# Binder variants against a MarR family regulator

The target is a DNA-binding MarR family transcriptional regulator from Weissella soli.

Target sequence: MENQNRELAEHVFQLTFEMMSILTKVAAEHDFSLTQLRLLGILRDRSPKMGEVANYLGLDKSSITGIITRSEKRGLVVRTPAPDDKRALIVSLTEKGQALDNEIMSQLLAIEAKYEVHLTVTEREQLHLLLHKFMNGNVDQNDLGRG

Starting minibinder sequence: DLAYLEFLLIMADWAPAYPSAAPNLMHKFVSEYADDIRRMFGRLENEEMKELAKEVFEAIQKFKDNKTEETFNELLETLREKGRRLQELYDRLN

Co-folded model of the target and the binder:
Amino acid sequence: MENQNRELAEHVFQLTFEMMSILTKVAAEHDFSLTQLRLLGILRDRSPKMGEVANYLGLDKSSITGIITRSEKRGLVVRTPAPDDKRALIVSLTEKGQALDNEIMSQLLAIEAKYEVHLTVTEREQLHLLLHKFMNGNVDQNDLGRG
Amino acid sequence: DLAYLEFLLIMADWAPAYPSAAPNLMHKFVSEYADDIRRMFGRLENEEMKELAKEVFEAIQKFKDNKTEETFNELLETLREKGRRLQELYDRLN
């Protein structure tokens, strides 16, 4: 008996759509763009240079400058001179930005938990491992910290 | 900010890769969030943005009310031309 009615690619697309719809609603509730949410996530544990932010988000420099400027106006991020090159700017979360990121993460975790109700603890653990393998390919399972 | 438009633009970019799933998923999205999208566009004050938003929302409404390949393709075209321009103008002015 077949256990699947769909191609894996269709399931990945449907999951992506559902998660993006949730992120869109959460972003709208906070008067955010989706890219501003991604920016907060990148800045959660680092203070990259402006060019690095553009690379992480896969966007051009003009688009990133606008988003960072709007986030700075709201008091969520700050641009300061880089320690290793005073002509370059790094981007960091402010205390207000960190607090808002924590609130949004709590909302997303609560929403994600509703999807997990359909899975046993073992299934959740297996899904985590499979998603990690799917996203990281050949390098993550064979070596610690390298993949 | 224009989160609903941003997502629709992302979906318009992905739609050709998923021709079976994209129309149904986008129809579900616009049907569920049409009022939110209207309110989001209604807060725009710039006249060019208001004209672009009107065109985008008309295409959304046509697809929502009459789900066909034709209305879907019209929505995608409108998003790629007018929706993208709206997002770019918003980012420059805000």

All structures and binding outcomes described here are computed predictions, and none comes from an experiment.

## 1. What does M11I+Y18F do to the binder?

Predicted affinity is lower, so the starting design remains the parent sequence. Binder M11, in helix 1, rests against target F13 and F17, and binder Y18, in the following loop, also meets F13. The mutant cannot be placed on the target with confidence, so its contacts are unknown, and neither swap can be blamed alone.

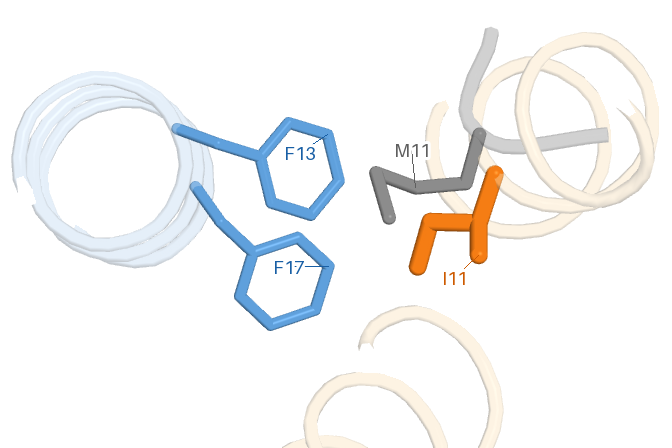
Binder swap M11I near target F13 and F17, with the old side chain gray, the new one orange and target residues blue. Throughout, dashed lines are the polar contacts of just the one model drawn; the text counts only contacts that most of the models share.

## 2. How does Y4V fare?

This mutant is predicted to bind far more weakly and is dropped. Binder Y4, in helix 1, lies against T24 and A28 on a target helix. No reliable bound arrangement emerges with valine, which is probably too short to cover the same surface and is also less suited to a helix.

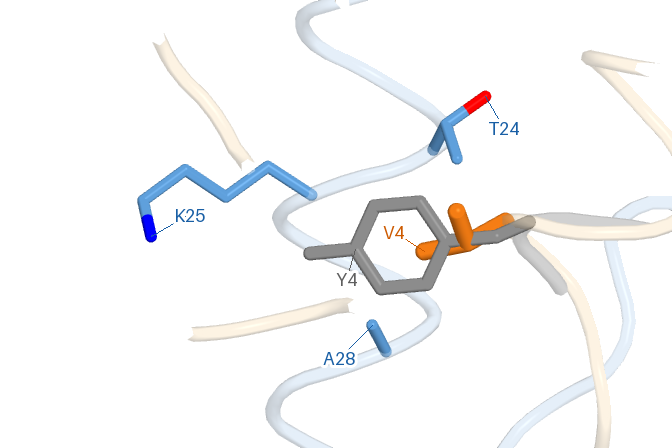
Binder swap Y4V beside target T24, K25 and A28.

## 3. What comes of A22V?

Predicted affinity is about the same, and the parent sequence stays. Alanine and valine at this helix 2 position both only graze target F13. Elsewhere, binder F7 gains target S21, while binder E6 and W14 lose their packing with target S33 and T16, respectively.

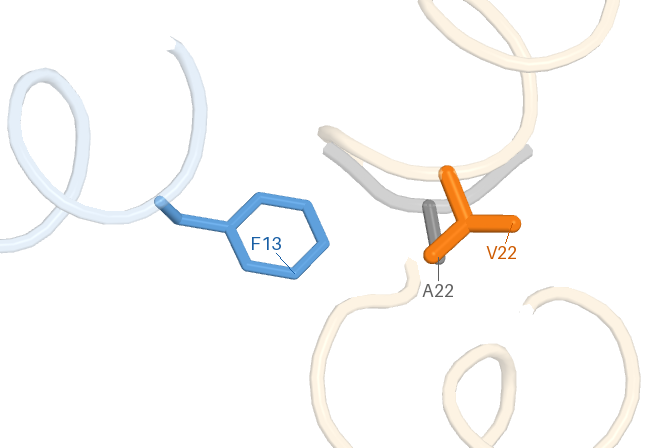
Binder swap A22V next to target F13.

## 4. What happens with E6Y+S20T?

The pair is far inferior by the score and is set aside. Binder E6, in helix 1, nestles against target S33 and L34 and hydrogen-bonds to the backbone of L34 and T35 and to the T35 side chain. Binder S20, in the loop, hardly reaches target E10. Losing the glutamate seems the likelier cause, though the swaps come together and the mutant has no dependable placement.

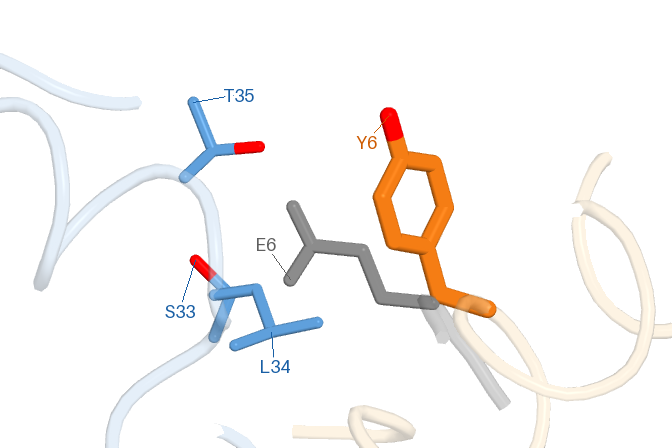
Binder swap E6Y with target S33, L34 and T35.

## 5. How does E6R compare with the parent sequence?

Predicted affinity is far lower, the bound position is uncertain, and the swap is not kept. A carboxylate is well suited to accepting hydrogen bonds from backbone amides at the start of a helix, where target L34 and T35 sit. Arginine is a positively charged donor and presumably cannot fill that role.

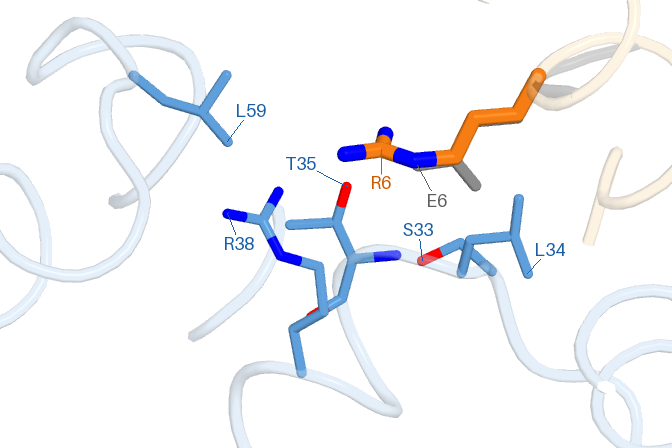
Binder swap E6R, laid onto the earlier design's pose, with target S33, L34, T35, R38 and L59.

## 6. What is the effect of F7E+W14L?

Much weaker binding is predicted, and the parent sequence stands. In helix 1, binder F7 covers target F17, M20 and T24, while binder W14 leans on target F13 and T16. Putting a charge against this largely nonpolar surface and shrinking the tryptophan could both be costly, but there is no trustworthy model of the mutant complex to inspect.

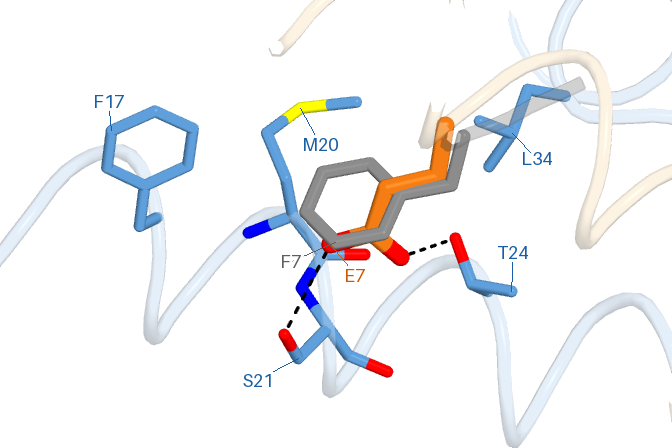
Binder swap F7E among target F17, M20, S21, T24 and L34.

## 7. Where does Y18L rank?

It is roughly level by the score and is not adopted. Tyrosine in this binder loop contacts target F13, whereas leucine reaches both F13 and F17. The added nonpolar contact brings no evident advantage here.

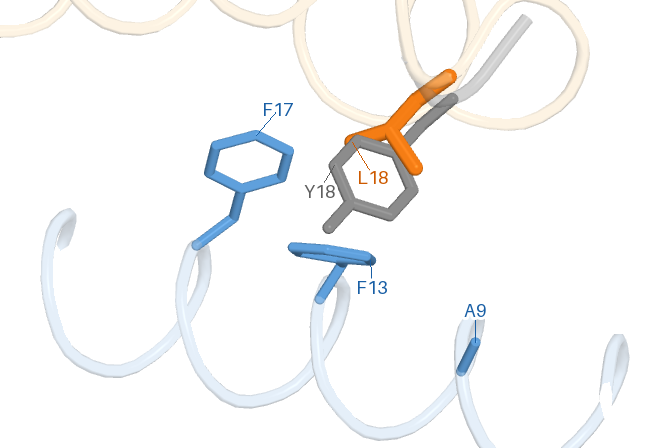
Binder swap Y18L near target A9, F13 and F17.

## 8. What does A21I change?

Predicted affinity is higher, and this mutant becomes the parent sequence. Alanine in the binder loop touches target F13, while isoleucine lies against target E10. Binder S20 also gains a hydrogen bond to E10, and binder F7 picks up target S21. The larger side chain may help by settling the loop against the target helix.

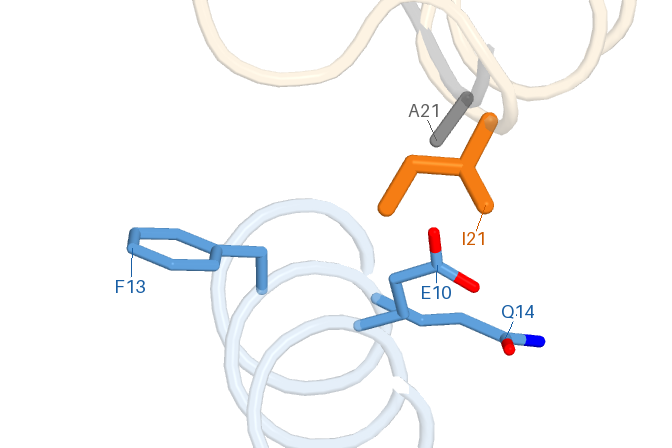
Binder swap A21I with target E10, F13 and Q14.

## 9. How does Y18L fare alongside I21?

The mutant is predicted to bind more weakly, so the binder keeps Y18. As before, leucine adds target F17 to the contact with F13. These contacts do not explain the decline, which suggests that the effect depends on the surrounding loop.

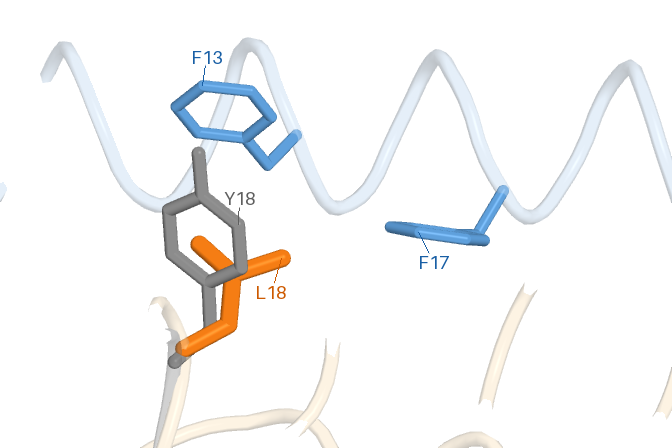
Binder swap Y18L beside target F13 and F17.

## 10. What follows from E6V?

It is far inferior by the score and is discarded, with no convincing fit to the target. Valine's side chain cannot make the glutamate's hydrogen bonds to target L34 and T35. Since small nonpolar and long positive replacements both fare badly, the missing carboxylate is the likely common cause.

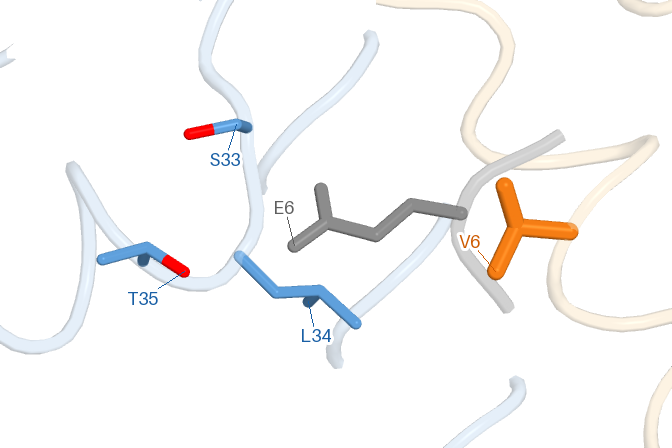
Binder swap E6V near target S33, L34 and T35.

## 11. How does the binder respond to R43N+N94W?

Predicted affinity is lower, and neither swap is carried forward. Binder position 43, in helix 2, has no lasting contact with the target in either form, and position 94, at the chain's end, only brushes target R70 before and after. The contacts leave this result unexplained.

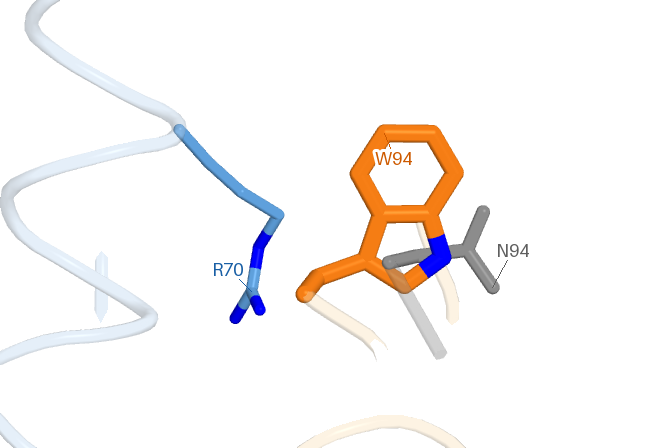
Binder swap N94W next to target R70.

## 12. What happens with D1S?

Tighter binding is predicted, and D1S joins the parent sequence. The aspartate at the binder's tip sits close to the like charge of target D31. Serine keeps the backbone hydrogen bond to D31 and adds one to the backbone of target F32. Binder Y4 gains target K25, although binder positions 1 and 6 stop packing against target S33. Relief of repulsion and the new hydrogen bond plausibly account for the gain.

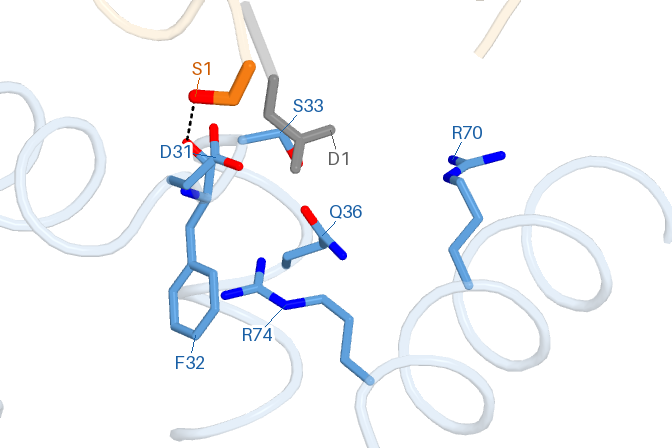
Binder swap D1S with target D31, F32, S33, Q36, R70 and R74.

## 13. What does E6Y do as a single swap?

Predicted affinity is far lower, so the glutamate stays. In this parent sequence, binder E6 sits against target L34 and hydrogen-bonds to its backbone, while the tyrosine mutant cannot be positioned reliably. E6Y thus causes a large predicted loss without S20T, probably because a bulky ring cannot stand in for the carboxylate.

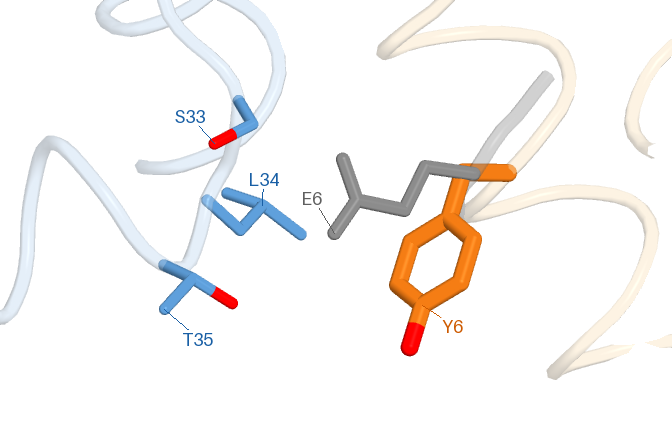
Binder swap E6Y beside target S33, L34 and T35.

## 14. Where does Y18L+L25E rank?

It is superior by the score, and both swaps enter the parent sequence. Binder L18 again reaches target F17 as well as F13. In helix 2, binder L25 touches target F13, Q14 and F17, whereas E25 retains only F17. Binder E6 also regains target S33. Y18L alone gave no benefit earlier, which hints at a role for L25E or the combination, but the contacts offer no clear reason.

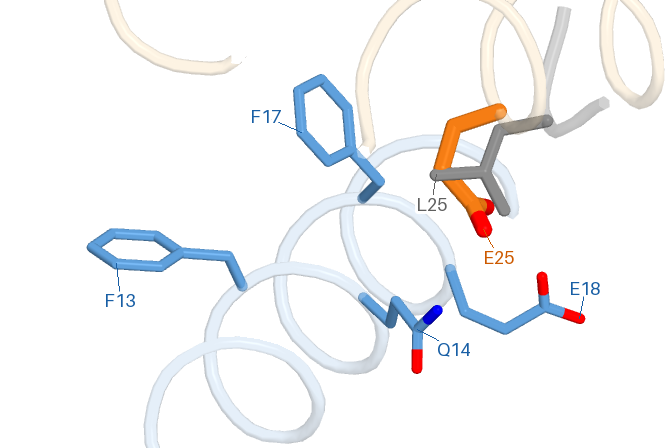
Binder swap L25E near target F13, Q14, F17 and E18.

## 15. What comes of A22V+K28M?

This mutant is predicted to bind more tightly and becomes the parent sequence. Both swaps lie in helix 2. Binder A22 has no stable contact, but V22 meets target F17, while K28M gives up a salt bridge to target E18 and makes no steady contact in return. Binder I10 gains target M20, and binder W14 gains target F17. Added nonpolar packing may outweigh the lost ion pair, though A22V alone was neutral earlier and neither swap can take sole credit.

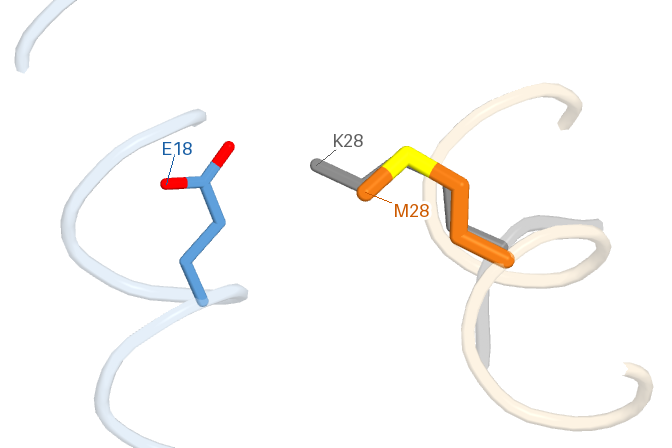
Binder swap K28M beside target E18.

## 16. What is the effect of S1Y?

Predicted affinity is much lower, and serine is retained. Tyrosine keeps the backbone hydrogen bond to target D31, spreads onto target S33 and Q36, and hydrogen-bonds to Q36. However, the bond to the target F32 backbone disappears, as does binder I10's contact with target M20. The ring may shift helix 1 unfavorably despite touching more of the target.

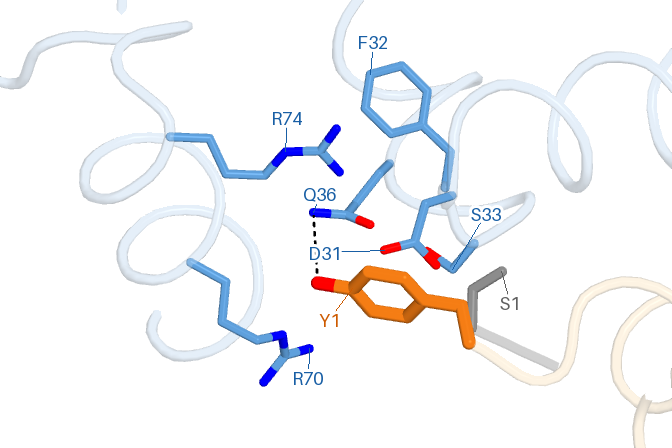
Binder swap S1Y among target D31, F32, S33, Q36, R70 and R74.

## 17. How does S20R+E25W fare?

By the score it is far inferior, leaving the parent sequence unchanged. Binder R20 loses serine's faint contact with target E10. Binder W25 adds target F13 to its contact with F17 and removes a like charge near target E18. Yet binder Y4, I10 and W14 lose target K25, M20 and F17, respectively, suggesting that one or both bulky swaps disturb the seating of helix 1.

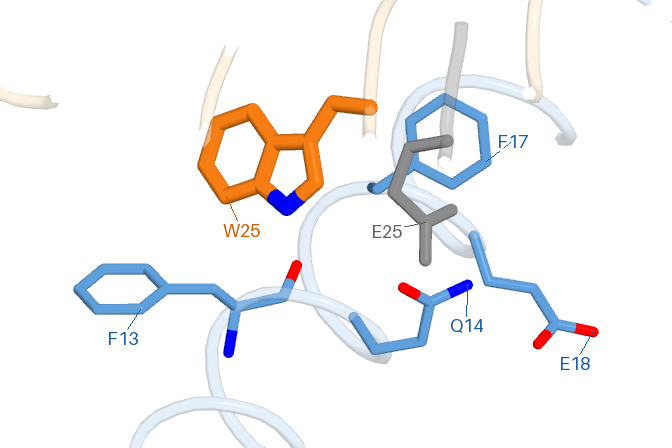
Binder swap E25W with target F13, Q14, F17 and E18.

## Which design ranks highest, and what does this target want?

Mutant 15 is the overall best. It carries D1S+Y18L+A21I+A22V+L25E+K28M, has a confidently modelled interface, and is predicted to bind far more tightly than the start.

Final sequence: SLAYLEFLLIMADWAPALPSIVPNEMHMFVSEYADDIRRMFGRLENEEMKELAKEVFEAIQKFKDNKTEETFNELLETLREKGRRLQELYDRLN

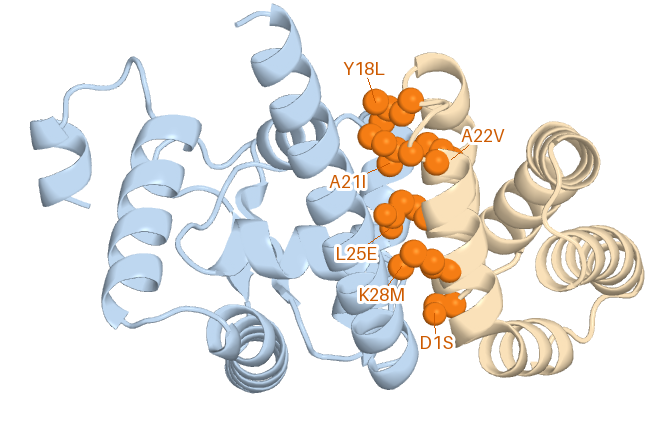
The whole final complex, with the target pale blue, the binder pale orange and side chains that differ from the start as orange spheres.

The predictions favor a polar anchor next to a broad nonpolar face. The anchor is glutamate at binder position 6, hydrogen-bonded to target L34 and T35, supported by a small, neutral serine at position 1 beside target D31 and F32. On the face, the binder's aromatic Y4 covers target T24, K25 and A28, while binder F7, I10, M11 and W14 cover the stretch from target F13 to T24. Branched nonpolar side chains at binder positions 18, 21 and 22 gather around target F17, though only I21 helps as a single swap. Binder L18, V22, E25 and M28 are favored only as parts of pairs.

The predictions argue against replacing binder E6, shrinking Y4 to valine, or placing an acid or a large ring at position 1. From paired swaps, they also caution against losing the rings at binder positions 7 and 14 and adding bulk at 20 and 25.